# Substitutions in a minibinder against peptide deformylase

The target is peptide deformylase from Alphaproteobacteria.

Target sequence: MSKLQMKLCGDLVLREKCAPITEITPEILSTMDEMIGMMRDQSGVGLAAPQVGMLQRFLVMMNPDTEQVFKMINPKIISRSADTSTMEEGCLSVLGPDNLPVYANVTRPASVVVEWTDENGAPQGAEMSGLPARIVQHETDHLDGILFIDYLTPVRREMVMRKVRKHKA

Starting minibinder sequence: DELLEKYERARKQIERIQERNRERLSKEDKEKLREFRKEFEEAFNSGDPERFEKVRKEFREFRKKYLEF

Modelled complex:
């Protein structure tokens, strides 16, 4: 079983900006493998380092259409489309009563170009659209202390936060 | 056995969706999840990996509404 603990909304670590990685250490690689396990066990499609308590710029995600898994070190979105897409997002770290995820509609650019370093230290880049584009934007936001609830109107955000405040561990 | 592991994973995924979405699942989608459970079991019992993979592809499309990011 993974020794990592999921950090939840309210934990200050989720609001911190993660530091760039200058050296790919065995600890980072091991943590990414554990995060993939957690992601799969919880049927999630992405997980960022601060969600497991680490303030370094890495994340894991899965393309839901192909099940391809990405390990991304120092990911950066370098381009965003002008057209947008709206869909419901839920986050493993944003839970309401009975430990249930809270969902809300979020509008984001429909496609992005992302660059990153892979687990072997090699530079990578891709243009992503659809669900992969949404996932990578959601996960890279975590690295800057941004949660999906930050995109909601004040009324919708307060509705979500009322549920989150009722969460009992 | 690879097929057994895939079957157990599929069952866990269905149970997770049922647990995590019990307040937002429509009546139609609750019924579809029960149908998927049965289809996975039948495909597993057949021992046919291609039959199992077909059910898995259909389930993958269905569960997109219940993804956690």
């Amino acid at each position: 079983m993974s020794k990592l603990q999921m950090k939840l909304c309210g934990d200050l670590v989720l609001r911190e900006k993660c530091a760039p990685i200058t050296e790919i250490t065995p600890e980072i690689l091991s943590t990414m493998d554990e995060m993939i396990g957690m992601m799969r066990d919880q049927s999630g499609v992405g997980l960022a380092a601060p969600q497991v308590g680490m303030l370094q710029r890495f994340l894991v995600m899965m393309n839901p259409d192909t099940e391809q898994v990405f390990k991304m070190i120092n990911p950066k979105i370098i381009s965003r489309s002008a057209d947008t897409s709206t869909m419901e997002e839920g986050c493993l770290s944003v839970l309401g009563p009975d430990n249930l995820p809270v969902y809300a509609n979020v509008t984001r650019p429909a496609s992005v170009v992302v660059e990153w370093t892979d687990e072997n230290g090699a530079p990578q880049g891709a243009e992503m659209s659809g669900l992969p584009a949404r996932i990578v934007q959601h996960e890279t936001d975590h690295l800057d202390g941004i949660l999906f609830i930050d995109y909601l109107t004040p009324v919708r955000r307060e509705m979500v936060m009322r549920k989150v405040r009722k969460h009992k561990a | 056995d690879e097929l057994l592991e895939k079957y157990e994973r599929a069952r866990k995924q269905i149970e997770r969706i049922q647990e995590r979405n019990r307040e937002r699942l429509s009546k139609e989608d609750k019924e579809k999840l029960r149908e998927f459970r049965k289809e996975f079991e039948e495909a597993f019992n057949s021992g046919d990996p291609e039959r199992f993979e077909k059910v898995r592809k259909e389930f993958r499309e269905f569960r997109k509404k219940y993804l956690e990011f």

All structures and binding changes described here were computed, and none was observed experimentally.

## Round 1: R20A

R20A, in the binder's first helix, gave a predicted loss in binding. Arginine had hydrogen-bonded to the backbone of target N99 and rested against P101. Alanine kept only the P101 contact, and binder E68 lost its own contact with that proline. A methyl group was probably too short to serve this site. The starting design remained the parent sequence.

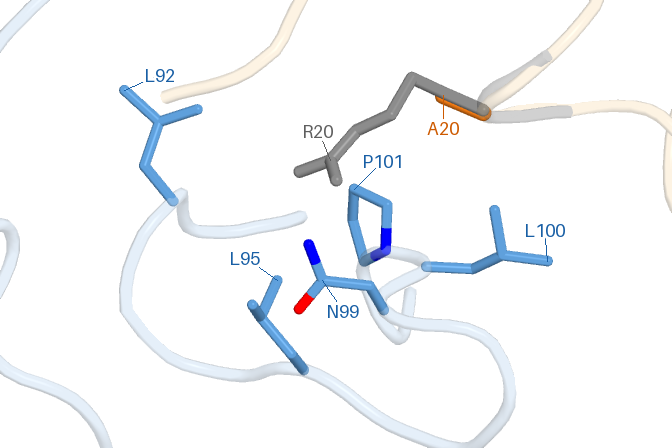
R20A near target N99, L100 and P101, with the old side chain in gray, the new one in orange and target residues in blue. The close-ups each come from a single predicted structure, whose polar contacts are dashed; the discussion ignores those that don't recur across predictions.

## Round 2: R20H, R22L and E23D

Together, R20H, R22L and E23D were predicted to weaken binding. Histidine touched target P101 but lacked the hydrogen bond to N99. In the adjoining binder loop, R22 had formed a salt bridge with target D98, and both R22 and E23 had leaned on L100. Neither replacement held a contact, which may have outweighed any relief from separating acidic E23 and D98. The parent sequence was kept.

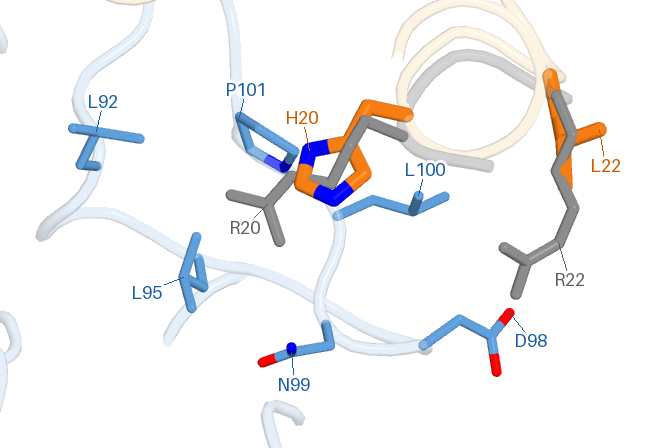
R20H and R22L beside target D98, N99, L100 and P101.

## Round 3: R9Y

R9Y, in helix 1, brought a predicted gain. Arginine had found no lasting partner, whereas tyrosine lay against target R40 and hydrogen-bonded to its backbone. An uncharged aromatic ring plausibly suited that neighbor better than another positive charge. Binder K12 also gained a salt bridge with target D41, while R16 traded its hydrogen bonds to Q42 for one to the D41 backbone. This variant became the parent sequence.

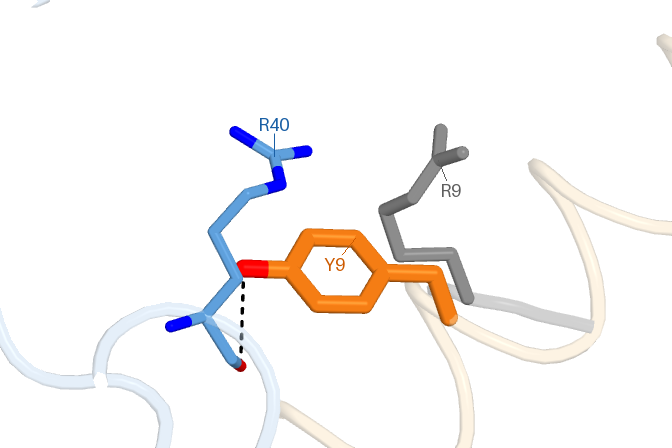
R9Y next to target R40.

## Round 4: E19F, R56E and F69L

The combination of E19F, R56E and F69L produced a predicted loss and was discarded. Phenylalanine at 19 turned a glancing contact with target L100 into firmer packing. However, reversing the charge at 56, in helix 3, removed a salt bridge with target E67, and leucine at the binder's C-terminus no longer reached target I135. Placing an acid near E67 was a plausible cost, though this round could not separate the three effects.

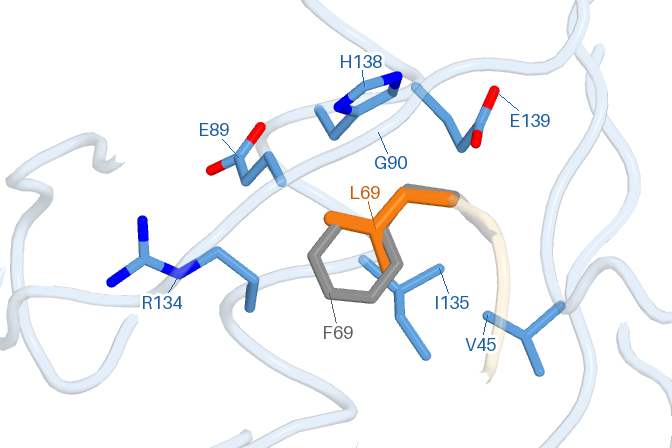
F69L among target E89, G90, R134, I135 and H138.

## Round 5: R24A, E68L and F69W

Binding was predicted to weaken with R24A, E68L and F69W. Alanine gave up the salt bridge from the binder's loop to target E88, along with packing on Y103. In the tail, leucine lost a hydrogen bond to target Y103 but added contacts with G90 and C91, and tryptophan extended to V45 and L131. The extra packing may have failed to repay the lost polar interactions. None of the substitutions was retained.

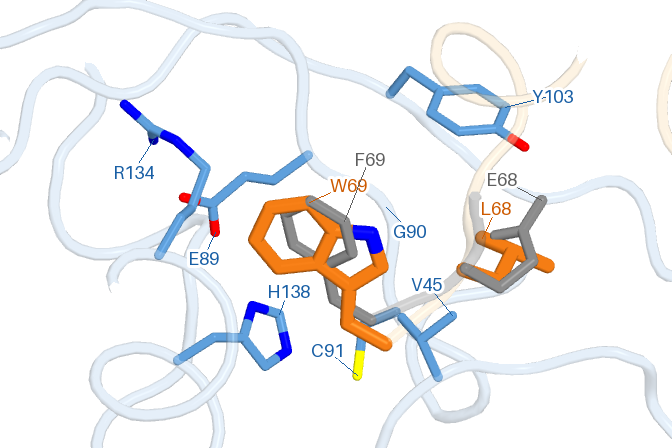
F69W and E68L with target V45, G90, C91, Y103, R134 and H138.

## Round 6: R20M and E68L

R20M with E68L yielded a predicted gain, and both entered the parent sequence. Methionine preserved packing on target P101 without the hydrogen bonds that arginine had by then formed with Q42, suggesting that length could matter more than charge here. L68 kept its backbone hydrogen bond to target V45 and nestled against G90, L92, P101 and Y103. This largely nonpolar patch plausibly suited leucine better than glutamate, although neither substitution was tested alone.

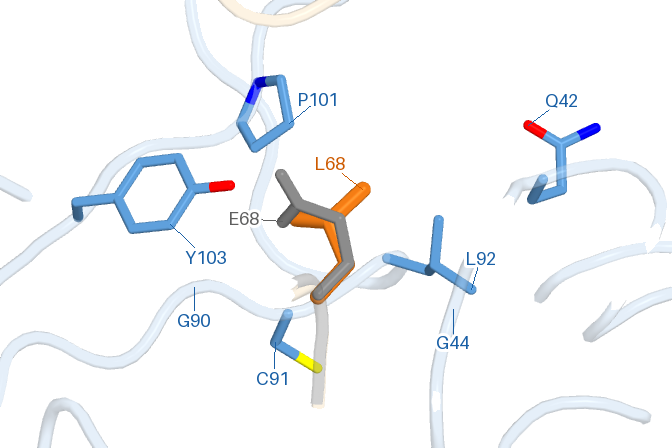
E68L beside target G90, C91, L92, P101 and Y103.

## Round 7: K12E and R24S

A large predicted loss followed K12E and R24S. Binder K12 had formed a salt bridge with target D41, and R24 had paired with E88 while lying on Y103. Neither new residue maintained a contact, and binder L67 also lost its backbone hydrogen bond to Y103. Breaking two separate charge pairs at once probably explained the size of the drop. The parent sequence stood.

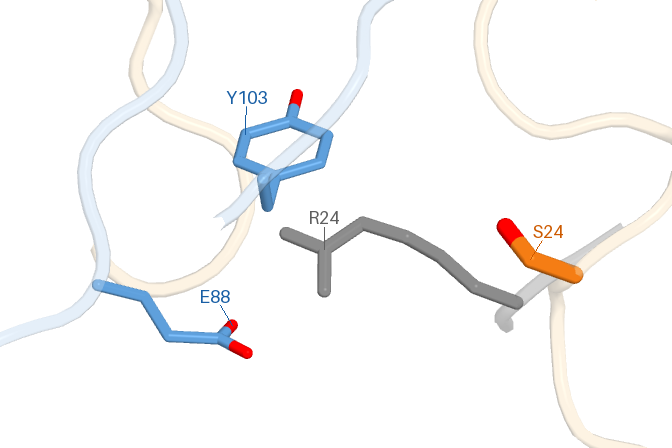
R24S near target E88 and Y103.

## Round 8: K64P and L67Y

K64P and L67Y were predicted to weaken binding and were not adopted. At the end of helix 3, lysine had formed a salt bridge with target D65 and touched L131, whereas proline merely grazed M87. Tyrosine in the tail reproduced leucine's contacts with target V45, P64, L131 and Y103. Suspicion therefore fell on the proline, which lacks a backbone hydrogen-bond donor and may also have disturbed the helix.

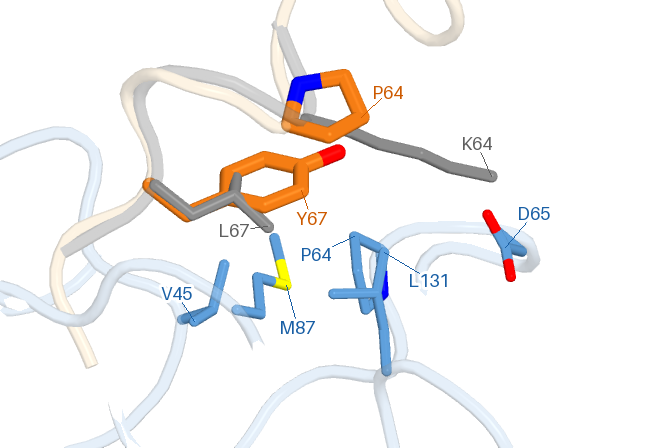
L67Y and K64P near target V45, P64, D65, M87 and L131.

## Round 9: A10Y, M20K and R60Y

With A10Y, M20K and R60Y, binding was predicted to strengthen. In helix 1, Y10 hydrogen-bonded to target E67, which alanine could not do, and K20 added a hydrogen bond to Q42 while still touching P101. In helix 3, Y60 exchanged arginine's salt bridge with E67 and hydrogen bond to the D65 backbone for packing on target P64, D65 and L131. Binder K6 now paired with E67, perhaps compensating, although K64 lost its bridge to D65. All three substitutions were carried forward, their individual contributions unresolved.

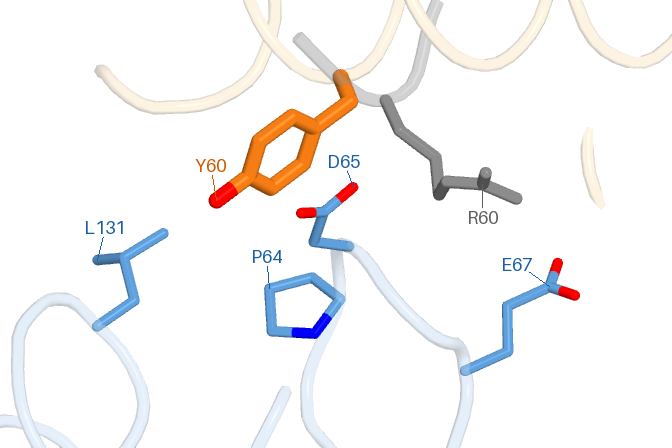
R60Y beside target P64, D65, E67 and L131.

## Round 10: R11Q and F69L

R11Q and F69L left predicted binding essentially unchanged. Position 11, in helix 1, had no stable target contact with either residue. Leucine at 69 lost packing on target M87, L131 and I135 but kept E89, R134, H138 and the backbone hydrogen bond to G90. Those remaining interactions may have been sufficient. The parent sequence stayed in place.

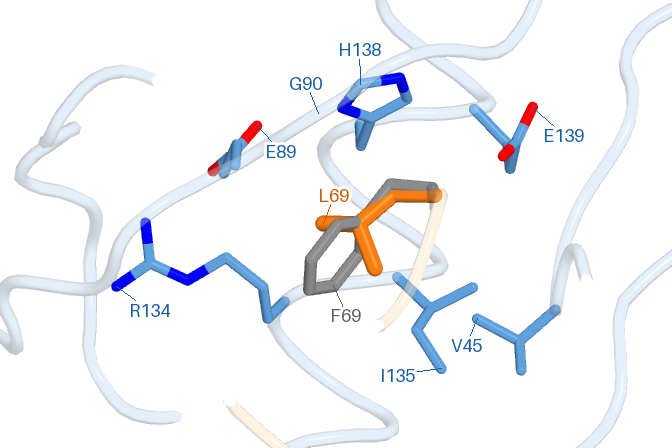
F69L with target E89, G90, R134, I135 and H138.

## Round 11: Y9S

Y9S resulted in a predicted loss. Serine did not maintain tyrosine's packing on target R40. Nearby, binder K6 lost its salt bridge with target E67, and Q13 lost hydrogen bonds to R40 and S43. Since tyrosine had now outperformed both arginine and serine, its ring probably helped seat this stretch of helix 1. Y9 was retained.

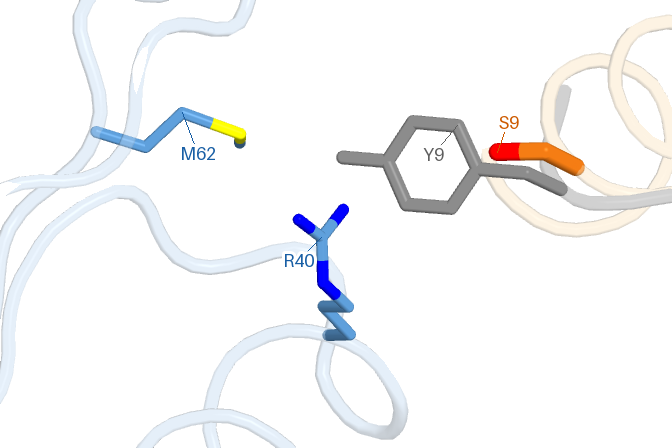
Y9S near target R40 and M62.

## Round 12: F69L

On its own, F69L made no appreciable difference to predicted binding. Leucine again covered less of the target but held E89, R134, H138 and the backbone bond to G90. The site apparently tolerated a smaller hydrophobic residue, which suggested that the loss in round 4 had come from the other substitutions. The parent sequence kept F69.

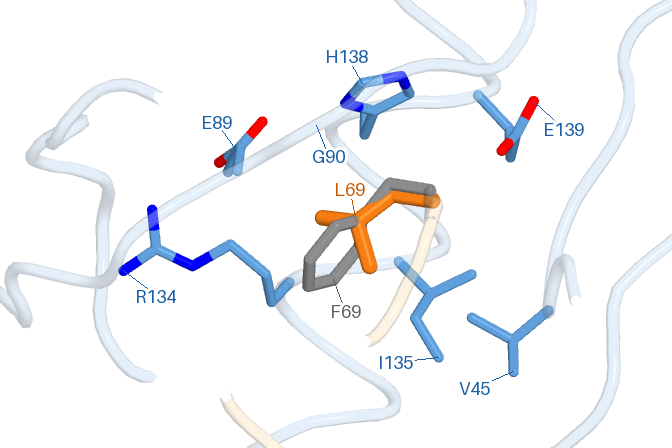
F69L alone, surrounded by target V45, E89, G90, R134, I135 and H138.

## Round 13: Y66F

Y66F, in the binder's tail, was predicted to be neutral. Both residues used their backbone to hydrogen-bond with target Y103, so the tyrosine hydroxyl appeared dispensable. Binder Y10 gained packing on target E67 without an evident benefit, and the parent sequence was left as it was.

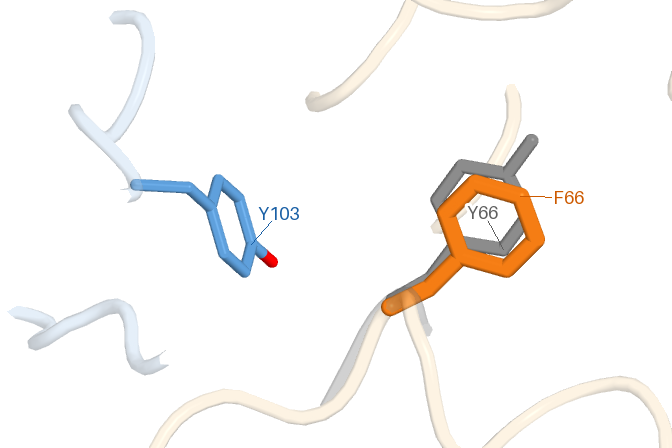
Y66F next to target Y103.

## Round 14: R56K and F69L

Pairing R56K with F69L caused a large predicted loss. Arginine had hydrogen-bonded to the backbones of target P64 and D65 and lain against E67, but lysine held none of these contacts. Salt bridges from binder K6, K12 and K57 also disappeared, while L69 packed much as it had in earlier rounds. Because F69L alone had been neutral, R56K was the likely cause: arginine's broad guanidinium group can bridge backbone carbonyls in ways that lysine's single amine may not match. Both substitutions were dropped.

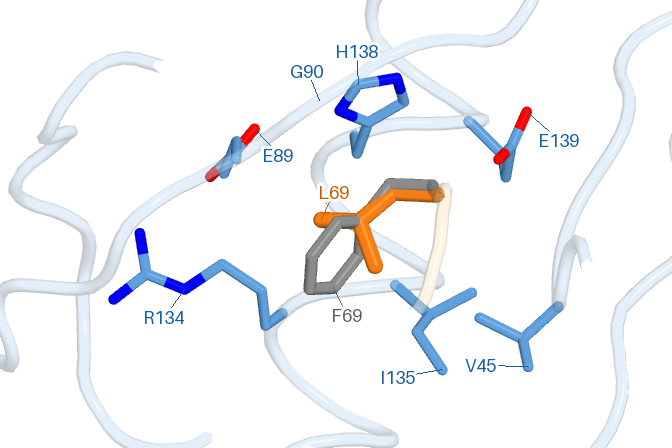
F69L near target E89, G90, R134 and H138.

## Round 15: K57E and Y66M

The predicted effect of K57E and Y66M was a loss, so the parent sequence was kept. Glutamate in helix 3 abolished lysine's salt bridge with target D65, and neighboring binder R56 lost its hydrogen bond to target P64. Methionine at 66 preserved the backbone bond to Y103. The charge reversal beside an acidic target loop seemed the likelier cause, though a cost from removing the aromatic ring could not be excluded.

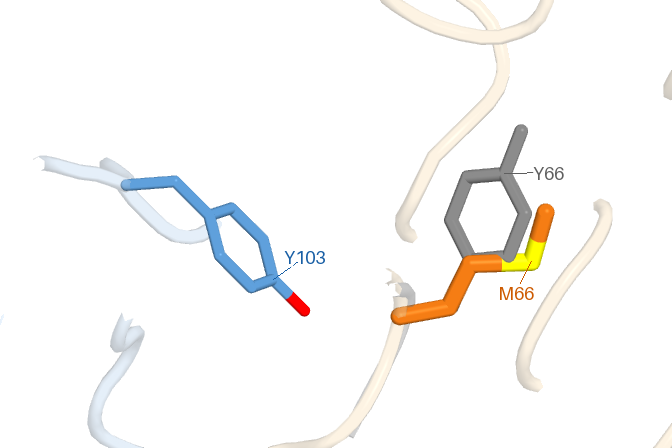
Y66M beside target Y103.

## Round 16: Q13V and K65P

Q13V and K65P were predicted to strengthen binding, and both were kept. Valine in helix 1 still touched target S43 but gave up glutamine's hydrogen bonds to S43 and the R40 backbone. Proline in the tail, like the lysine before it, only brushed target E88 and Y103. Binder Y10 and L67 gained packing on target E67 and P64, respectively. The contacts did not clearly explain the gain, though proline may have stiffened the tail in a favorable shape.

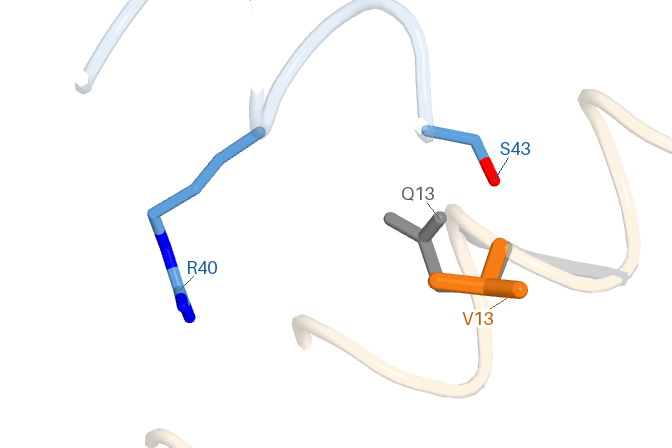
Q13V near target R40 and S43.

## What the predictions favor for this target

The best design came from round 16 and showed a large predicted gain over the start, with a confidently modelled interface. It carried R9Y, A10Y, Q13V, R20K, R60Y, K65P and E68L.

Final minibinder sequence: DELLEKYEYYRKVIERIQEKNRERLSKEDKEKLREFRKEFEEAFNSGDPERFEKVRKEFYEFRKPYLLF

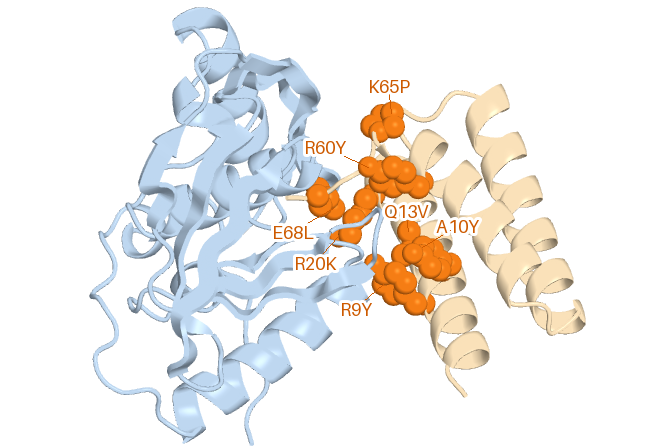
The final complex, with the target in pale blue, the binder in pale orange and the side chains changed from the start as orange spheres.

Along binder helix 1, the predictions favored tyrosine at 9, against target R40 and M62, and a long side chain at 20, reaching P101. Y10 and Y60 belonged to a favorable combination that placed their rings against target E67 and the P64–L131 patch, respectively.

The binder's tail combined backbone hydrogen bonds to target V45, G90 and Y103 with hydrophobic packing from positions 67 to 69. Leucine appeared to suit 68, while phenylalanine and leucine served about equally at 69.

Around these contacts, the predictions favored positive binder residues facing target acids: K12 at D41, R24 at E88 and R56 at the loop spanning P64 to E67, where arginine seemed specifically preferred. They argued against small residues at 9, 20 and 24, acids at 12, 56 and 57, lysine at 56 and proline at 64. Of these, only the warnings at 9 and 20 rested on single substitutions, and the rest were inferred from combinations.